The target is the flagellar secretion chaperone FliS from Thermoanaerobacteraceae.

Target sequence: MAKKDNLHDQYLQTAVATAPPGRLLLMLYDGVIGFLSRAVDALESRNYEEANRFIVRAQEIVSELISTLDMEYEIAQALHKLYDYFNRRLIEANVKKDSTPIHEVQGYLRELREIWAKAVVTVGAGAAPPPHAAGMEV

Starting antibody Fv, with heavy (HC) and light (LC) chains each numbered sequentially: VH: EVQLQQSGPELVKPGASVKMSCKASGYFFLFYAMHWNKQSHGKSLEWIGYILPLLGITGYNHKFKGKATLTVDKSSSTAYMDVRTLTSEDSAVYYCGRSGKKYIEYWGQGTTLTVSS VL: DVLMTQTPLSLPVSLGDQASISCRSSQTLLDSNGDNWLEWYLQKPGQSPKLLIYKASNLASGVPDRFSGSGSGTDFTLKISRVEAEDLGVYYCFQSLHTPRTFGGGTKLEIK

Computed backbone of the complex, before any changes:
């Protein structure tokens, strides 16, 4: 279990480091969604140490998404506020050990992920779609 | 190719309302603000406001708050502007315009509104 | 509201002349990142406006390099090095930094 999780995390880190910017955006979204699913599983098992770990990892990726925003885009201010909201809801979930805010955040992330996926097809994987274009350099 | 196709001319009586449309194509509608501008005959342009389709967020020129209402239909990639309680001063050409980074990059062809008794 | 004052109101030219249009704003258009949020638009008769210059000095896609923009803060200039017939129309400056966003009154470029 711990060794399997460590190997999965190592594979993910390698894929992130080598991905083109458009694919990196989708991988960040998939990473957040995945960590939040594992956090929900941990909460259901009352494993609060693991739940905290996965929630914190999810928040770190959301903060990375914030840092990639080109704030010259009008939509970037709205997305910044939305990502801040996600982090606040995830803090609430972690403090209260309540999966309801996690499910809410996952719902938004899945919808946005599909929107970005369509944009990446049109723009090509070599570039991130607006407004995330400026910060996707690793 | 980015295109903004606006609805046709409107002839309406004072006191009525009108809802005009701006159908977008050639780009991802949800990612870009849609602006609306007014140009009275022989005059400069006035900025009315914008809408961000992804979240439905709007920003209005204080002169048009309560007068103009901006909405979108995400499924048809169409922006709308409703102008209420029309007077002859509302007679103008109305333009929609798309922006990514604050400045308006692409404009629709305009919708002429004539308010006449 | 930010007042945008264009001069001249009318600019008669011969084809091939250099033209220069001024725009002044009542508040600075320079942001904390060093960008000037001033645009230039051309509106030809019977047409919608077309973007020429964004952020004071950047040519929009497809705009000929005989157009140039300059200035900072509150004073801005659009220059056309060699006026062609397709350049005739009304030029508007626009500030995109302050709410409400505001246009200048326009400068009509016309044949002498």
């Amino acid at each position: 279990m711990a060794k399997k999780d460590n190997l999965h995390d190592q594979y993910l880190q390698t894929a992130v480091a080598t991905a083109p910017p458009g694919r990196l955006l989708l991988m960040l979204y998939d990473g957040v969604i995945g960590f939040l699913s594992r956090a929900v599983d941990a909460l259901e098992s009352r494993n609060y140490e693991e739940a905290n770990r996965f929630i914190v990892r999810a928040q770190e990726i959301v903060s990375e998404l914030i840092s990639t925003l080109d704030m010259e885009y009008e939509i970037a201010q709205a997305l910044h506020k939305l990502y801040d909201y996600f982090n606040r809801r995830l803090i609430e979930a972690n403090v209260k050990k309540d999966s309801t805010p996690i499910h809410e955040v996952q719902g938004y992330l899945r919808e946005l992920r599909e929107i970005w996926a369509k944009a990446v097809v049109t723009v090509g994987a070599g570039a991130a779609p607006p407004p995330h274009a400026a910060g996707m350099e690793v | 190719e980015v295109q903004l196709q606006q609805s046709g001319p409107e002839l309406v009586k004072p006191g009525a309302s009108v809802k005009m449309s701006c159908k977008a194509s050639g780009y991802f509608f949800l990612f870009y603000a849609m602006h609306w501008n007014k140009q009275s005959h022989g005059k400069s342009l006035e900025w009315i406001g914008y809408i961000l389709p992804l979240l439905g967020i709007t920003g209005y020129n204080h002169k048009f708050k309560g007068k103009a209402t901006l909405t979108v239909d995400k499924s048809s990639s169409t922006a709308y502007m409703d102008v209420r309680t029309l007077t002859s001063e509302d007679s103008a050409v109305y333009y929609c315009g798309r922006s990514g980074k604050k400045y308006i990059e692409y404009w629709g062809q305009g919708t002429t509104l004539t308010v006449s008794s | 509201d930010v007042l945008m004052t264009q001069t001249p109101l009318s600019l008669p030219v011969s084809l091939g002349d250099q033209a220069s249009i001024s725009c002044r704003s009542s508040q600075t258009l320079l942001d904390s990142n060093g960008d000037n949020w001033l645009e230039w638009y051309l509106q030809k008769p019977g047409q919608s406006p077309k973007l020429l210059i964004y952020k004071a000095s950047n040519l929009a896609s497809g705009v000929p390099d005989r157009f140039s923009g300059s200035g900072s803060g509150t004073d801005f200039t659009l220059k056309i090095s060699r006026v062609e017939a397709e350049d005739l129309g009304v030029y508007y400056c626009f500030q995109s930094l302050h709410t409400p966003r505001t246009f200048g009154g326009g400068t009509k470029l016309e044949i002498k």

All structures and outcomes here come from computational predictions of the interface, not from measurements.

## Variant 1: HC 28

Problem: What happens on mutating HC phenylalanine 28 to isoleucine, in CDR-H1?

Solution: Predicted binding is about the same, and the parent sequence stays. HC Phe28 lies against target Lys118, Ala119 and Thr122, whereas isoleucine reaches only Ala119. The ring's extra reach apparently adds little.

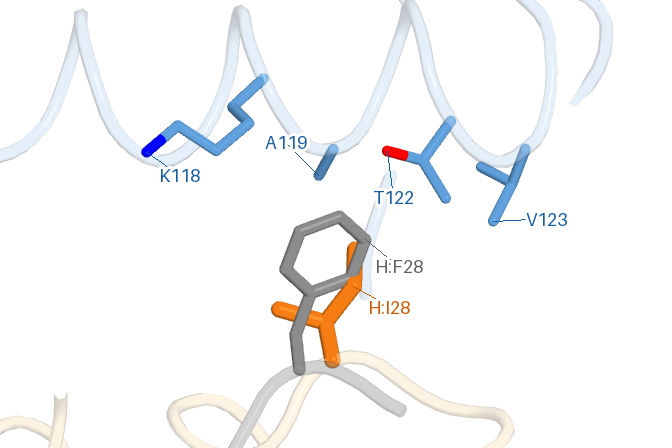
HC phenylalanine 28 to isoleucine near target Lys118, Ala119, Thr122 and Val123, with the old side chain gray, the new orange and the target blue. These views use one predicted model apiece and draw its polar contacts as dashes; some don't hold up in repeat predictions, and the text doesn't count them.

## Variant 2: HC 32 and 100

Problem: How does HC tyrosine 32 to arginine fare alongside HC glycine 100 to serine?

Solution: This variant is expected to be a much weaker binder and is dropped. In the parent sequence, HC Tyr32 grazes target Pro130, and HC Gly100, in CDR-H3, makes a backbone-to-backbone hydrogen bond with target Glu74. The variant has no reliably modelled binding position, so neither mutation can be singled out.

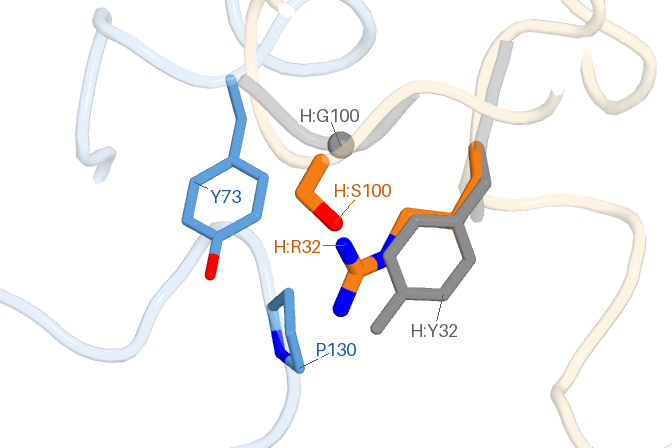
HC glycine 100 to serine and tyrosine 32 to arginine, overlaid on the parent's pose near target Tyr73 and Pro130.

## Variant 3: HC 99 and 100, LC 35

Problem: What follows from HC serine 99 to lysine, HC glycine 100 to arginine and LC aspartate 35 to isoleucine?

Solution: A far weaker binder is expected, so the parent sequence stands. HC Ser99 and Gly100 both hydrogen-bond to target Glu74, while LC Asp35 sits near the like-charged target Glu72. The new charges look complementary, yet no dependable complex emerges. Long side chains may not fit where CDR-H3 approaches so closely.

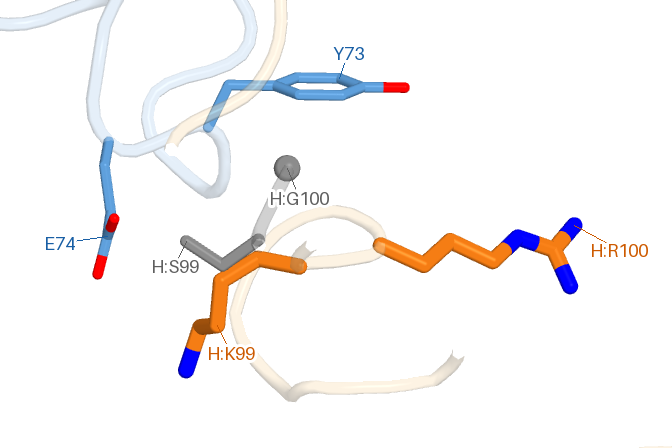
HC glycine 100 to arginine and serine 99 to lysine, with target Tyr73 and Glu74.

## Variant 4: HC 52 and 100

Problem: Suppose we mutate HC leucine 52 to phenylalanine and HC glycine 100 to lysine?

Solution: We expect a much weaker binder and discard it. HC Leu52, in CDR-H2, normally rests on target Glu74 and Ile75, and HC Gly100 bonds to the Glu74 backbone. The variant's placement is uncertain, but added bulk at either position could crowd that glutamate.

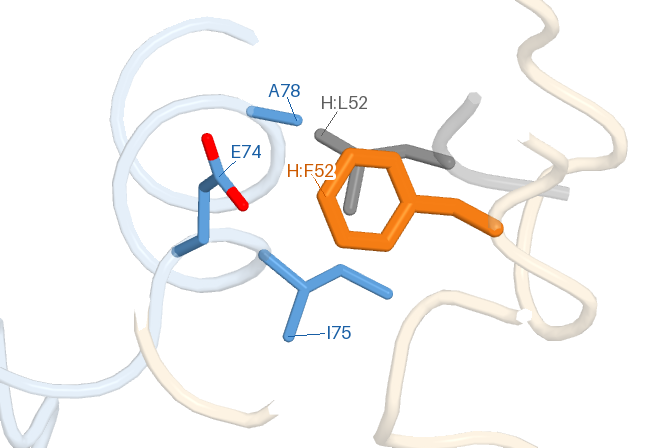
HC leucine 52 to phenylalanine, with target Glu74, Ile75 and Ala78.

## Variant 5: HC 28 and 100, LC 96

Problem: What about HC phenylalanine 28 to isoleucine, HC glycine 100 to alanine and LC serine 96 to threonine?

Solution: The result is expected to be a stronger binder and becomes the parent sequence. HC Ala100 keeps the backbone bond to target Glu74 and adds contact with target Tyr73. HC Lys102 gains a backbone hydrogen bond to Glu74, and HC Leu54 reaches target Leu79.

HC Ile28 again touches only target Ala119, and LC 96 has no consistent contact either way. Alanine's small methyl group is a plausible contributor, though it is not tested alone.

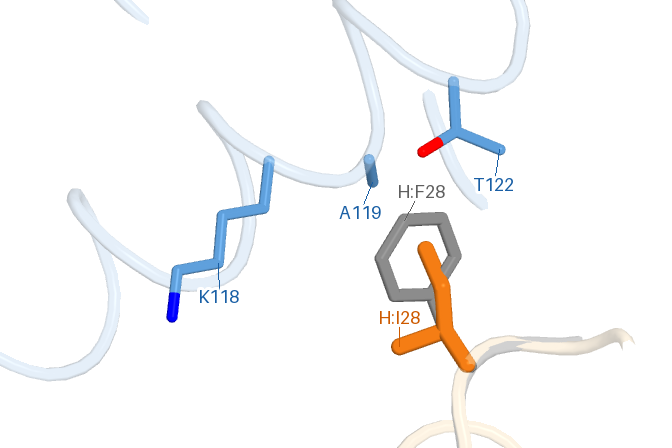
HC phenylalanine 28 to isoleucine, with target Lys118, Ala119 and Thr122.

## Variant 6: HC 31 and 99, LC 101

Problem: Where do HC phenylalanine 31 to arginine, HC serine 99 to leucine and LC arginine 101 to tyrosine lead?

Solution: They give what is expected to be a far weaker binder, and are set aside. In the parent sequence, HC Phe31 covers target Ile115, Trp116, Ala119 and Pro129. Target Glu74 takes a hydrogen bond from HC Ser99 and a salt bridge from LC Arg101. No trustworthy arrangement is found, perhaps because a charge meets a nonpolar patch while Glu74 loses polar partners.

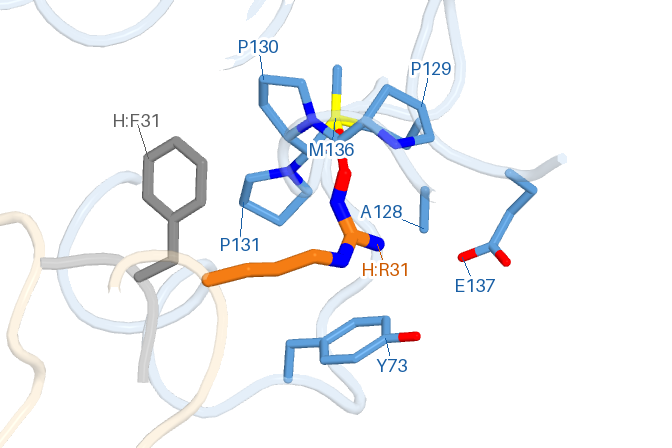
HC phenylalanine 31 to arginine, with target Tyr73, Ala128, Pro129, Pro130, Pro131, Met136 and Glu137.

## Variant 7: LC 101

Problem: What does LC arginine 101 to tyrosine, in CDR-L3, do by itself?

Solution: Alone, it is expected to make a stronger binder, and it enters the parent sequence. The salt bridge to target Glu74 disappears and tyrosine forms no lasting target contact, so the contacts do not explain the gain. The result does point to the HC mutations as the trouble in variant 6.

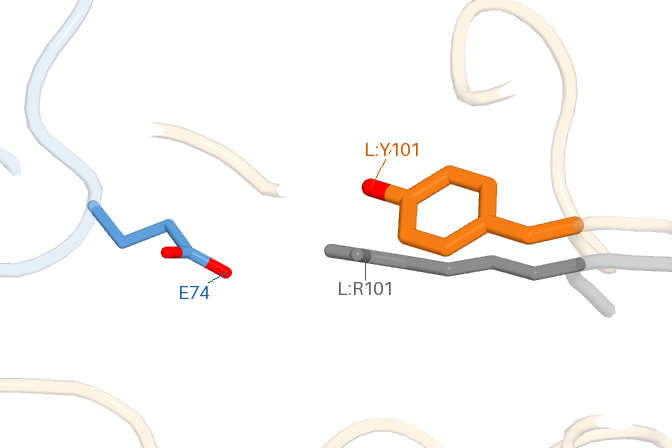
LC arginine 101 to tyrosine, with target Glu74.

## Variant 8: HC 33 and 55, LC 35

Problem: How do HC alanine 33 to methionine, HC leucine 55 to glycine and LC aspartate 35 to isoleucine combine?

Solution: The combination is expected to be a weaker binder and is not kept. HC Met33 touches target Glu74, as alanine did, and LC Ile35 removes a like charge near target Glu72. HC Phe31 gains target Ile75. However, HC Gly55 and Ile57 both lose target Ala78, while HC His35 and Leu52 lose their hold on Glu74. Uncovering Ala78 may be part of the cost.

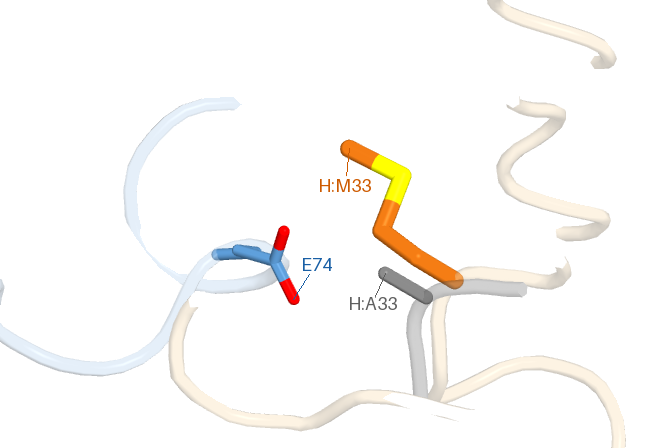
HC alanine 33 to methionine, with target Glu74.

## Variant 9: HC 28 and 100

Problem: What is the effect of HC isoleucine 28 to asparagine with HC alanine 100 to histidine?

Solution: Expect a much weaker binder; the parent sequence is unchanged. HC Ile28 had met target Ala119, and HC Ala100 had fitted against target Tyr73 and Glu74. The complex cannot now be modelled with confidence. Every variant with something larger than alanine at HC 100 has fared this way, suggesting limited room, although each carries other mutations.

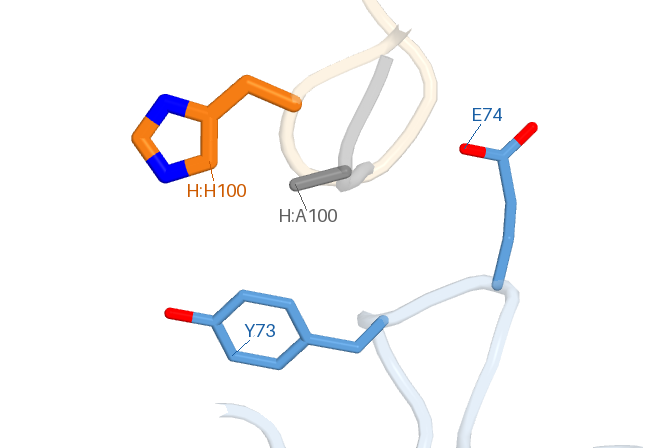
HC alanine 100 to histidine, overlaid on the parent's pose near target Tyr73 and Glu74.

## Variant 10: HC 33 and 102

Problem: What if we pair HC alanine 33 to asparagine with HC lysine 102 to glycine?

Solution: A stronger binder is expected, and both mutations carry forward. HC Asn33 adds a hydrogen bond to target Glu74, which alanine could only touch; an amide suits a carboxylate. HC Gly102 gives up lysine's packing against Glu74 but retains the backbone bond.

HC Ile28, Phe31 and Leu54 gain target Thr122, Ile75 and Ile115, respectively. These gains apparently help offset the loss of Glu74 by HC His35 and Leu52, and of target Leu79 by HC Leu54.

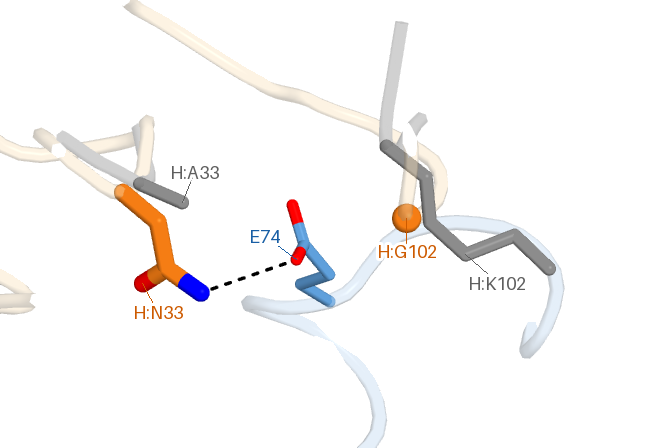
HC alanine 33 to asparagine and lysine 102 to glycine, with target Glu74.

## Variant 11: HC 57, 101 and 102

Problem: What comes of HC isoleucine 57 to arginine, lysine 101 to phenylalanine and glycine 102 to alanine?

Solution: This one is expected to be a far weaker binder and goes no further. In the parent sequence, HC Ile57 brushes target Ala78, and HC Gly102 bonds to target Glu74. HC Lys101 lies along target Glu72 and Tyr73, forming a salt bridge with Glu72 that phenylalanine cannot make. That loss is one possible cause, but no reliable structure confirms it.

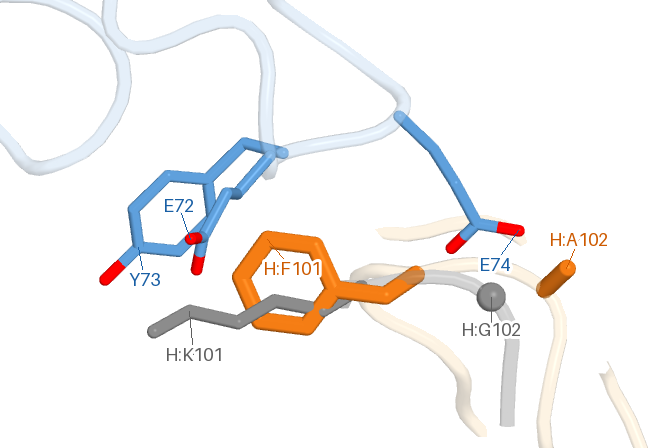
HC lysine 101 to phenylalanine and glycine 102 to alanine, overlaid on the parent's pose near target Glu72, Tyr73 and Glu74.

## Variant 12: HC 28, 52 and 54

Problem: How does the antibody respond to HC isoleucine 28 to tryptophan, leucine 52 to isoleucine and leucine 54 to valine?

Solution: It is expected to become a much weaker binder, so we keep the parent sequence. There, HC Ile28 meets target Ala119 and Thr122, HC Leu52 meets target Ile75, and HC Leu54 spans target Ile75, Leu112 and Ile115. The variant finds no convincing position. All three replacements are hydrophobic, so size and shape probably matter too.

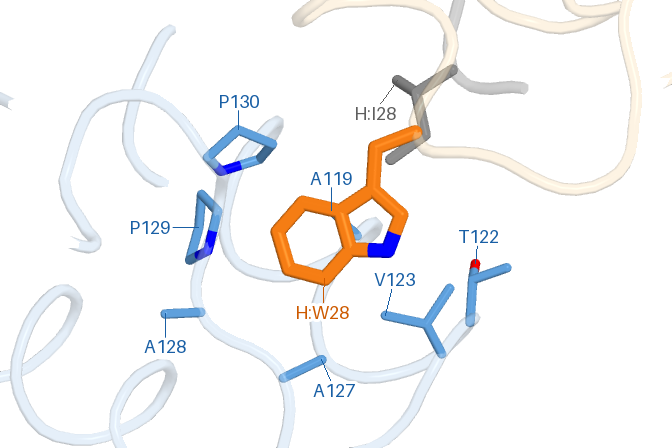
HC isoleucine 28 to tryptophan, with target Ala119, Thr122, Val123 and Ala127 through Pro130.

## Variant 13: HC 28 and 102

Problem: What happens on restoring two starting residues, through HC isoleucine 28 to phenylalanine and glycine 102 to lysine?

Solution: The reversal is expected to yield a weaker binder and is rejected. HC Phe28 keeps target Ala119 but loses Thr122. HC Lys102 leans on target Glu74 again, and LC Lys55 gains a salt bridge to target Glu72, but HC Ala100 loses a backbone hydrogen bond to Glu74. Since the HC 28 swap was neutral earlier, lysine is the likelier cause.

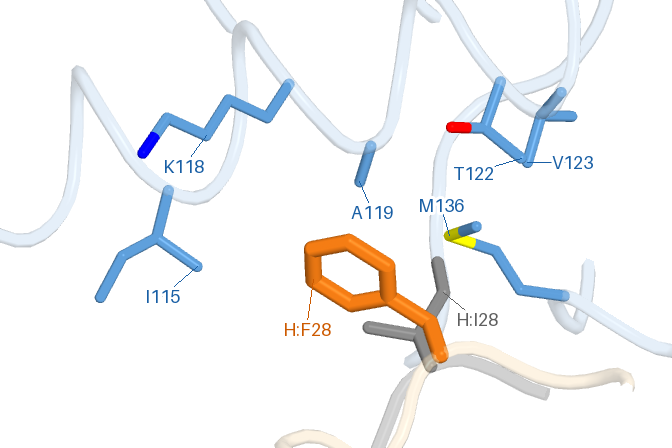
HC isoleucine 28 to phenylalanine, with target Ile115, Lys118, Ala119, Thr122, Val123 and Met136.

## Variant 14: HC 52 and 54

Problem: What do HC leucine 52 to aspartate and leucine 54 to phenylalanine bring?

Solution: The expectation is a far weaker binder, and neither is retained. Both leucines had contacted target Ile75, with HC Leu54 also reaching target Leu112 and Ile115. No credible complex is predicted. Aspartate would put charge against a nonpolar surface near target Glu74, and the ring may be too bulky.

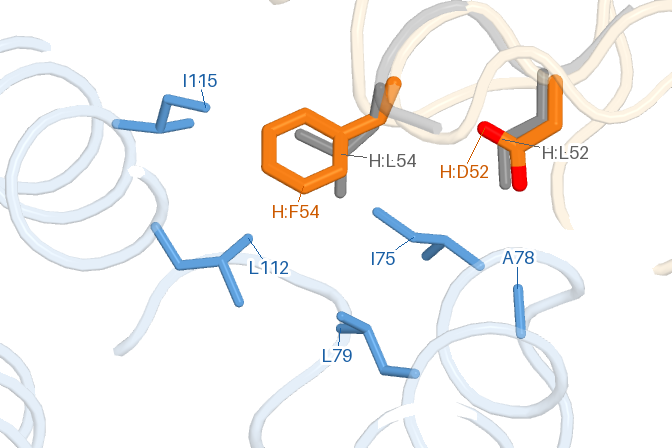
HC leucine 54 to phenylalanine and leucine 52 to aspartate, overlaid on the parent's pose near target Ile75, Ala78, Leu79, Leu112 and Ile115.

## Variant 15: HC 54 and 57

Problem: How about HC leucine 54 to isoleucine with HC isoleucine 57 to valine?

Solution: This pair is expected to produce a stronger binder and joins the parent sequence. HC Ile54 keeps target Ile75, Leu112 and Ile115 and adds Trp116. HC Val57 loses a marginal touch on target Ala78. Isoleucine's branching may fit the patch better at the same size, though the two mutations are not separated.

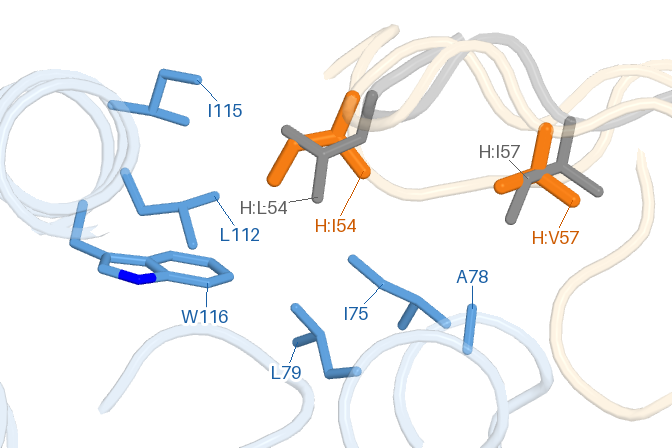
HC leucine 54 to isoleucine and isoleucine 57 to valine, with target Ile75, Ala78, Leu79, Leu112, Ile115 and Trp116.

## Variant 16: HC 31 and 55

Problem: What results from HC phenylalanine 31 to valine and leucine 55 to isoleucine?

Solution: The variant is expected to be a much weaker binder and is left behind. HC Phe31 spans target Ile75, Ile115, Trp116 and Ala119, whereas valine retains only Trp116. HC Ile55 merely skims target Ala78, where leucine sat firmly. Lost nonpolar coverage probably explains the drop.

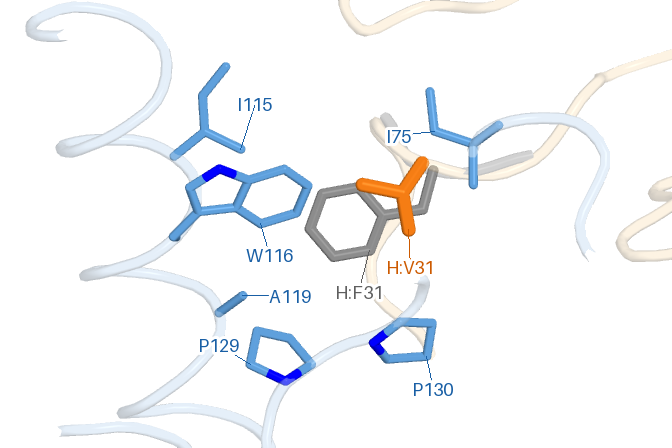
HC phenylalanine 31 to valine, with target Ile75, Ile115, Trp116, Ala119, Pro129 and Pro130.

## The overall best

Variant 15 is best, with a confidently modelled interface, and is expected to be a far stronger binder than the start. It carries HC Ile28, Asn33, Ile54, Val57, Ala100 and Gly102, plus LC Thr96 and Tyr101.

Final sequence: VH: EVQLQQSGPELVKPGASVKMSCKASGYIFLFYNMHWNKQSHGKSLEWIGYILPILGVTGYNHKFKGKATLTVDKSSSTAYMDVRTLTSEDSAVYYCGRSAKGYIEYWGQGTTLTVSS VL: DVLMTQTPLSLPVSLGDQASISCRSSQTLLDSNGDNWLEWYLQKPGQSPKLLIYKASNLASGVPDRFSGSGSGTDFTLKISRVEAEDLGVYYCFQTLHTPYTFGGGTKLEIK

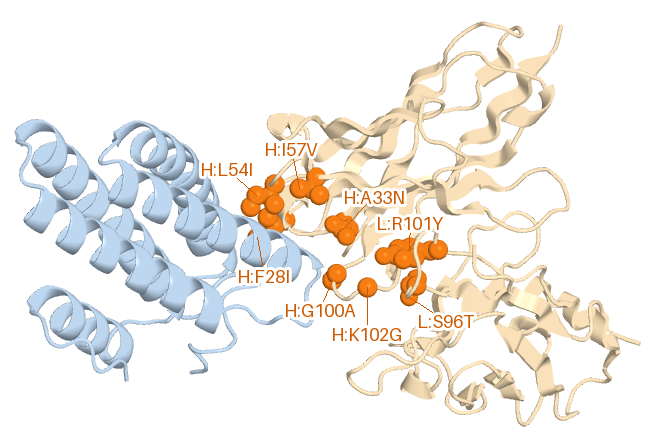
The final complex, with the target pale blue, the binder pale orange and changed side chains as orange spheres.

## What FliS wants from a binder

The predictions favor compact hydrogen-bonding partners around target Glu74: HC Asn33, Ser99 and the backbones of Ala100 and Gly102. Beside them, HC Lys101 pairs with target Glu72.

On the target's helices, they favor well-fitted nonpolar side chains. HC Phe31 and Ile54 cover target Ile75, Ile115 and Trp116, with HC Leu30 on Ile115, HC Leu52 on Ile75, HC Leu55 on Ala78 and HC Ile28 on Ala119 and Thr122.

Judging mostly from combined mutations, they disfavor bulk at HC 99 and 100, charge on the nonpolar patch, and shrinking HC 31 or 55. A salt bridge is not automatically worth keeping: predicted binding improves when tyrosine replaces LC Arg101.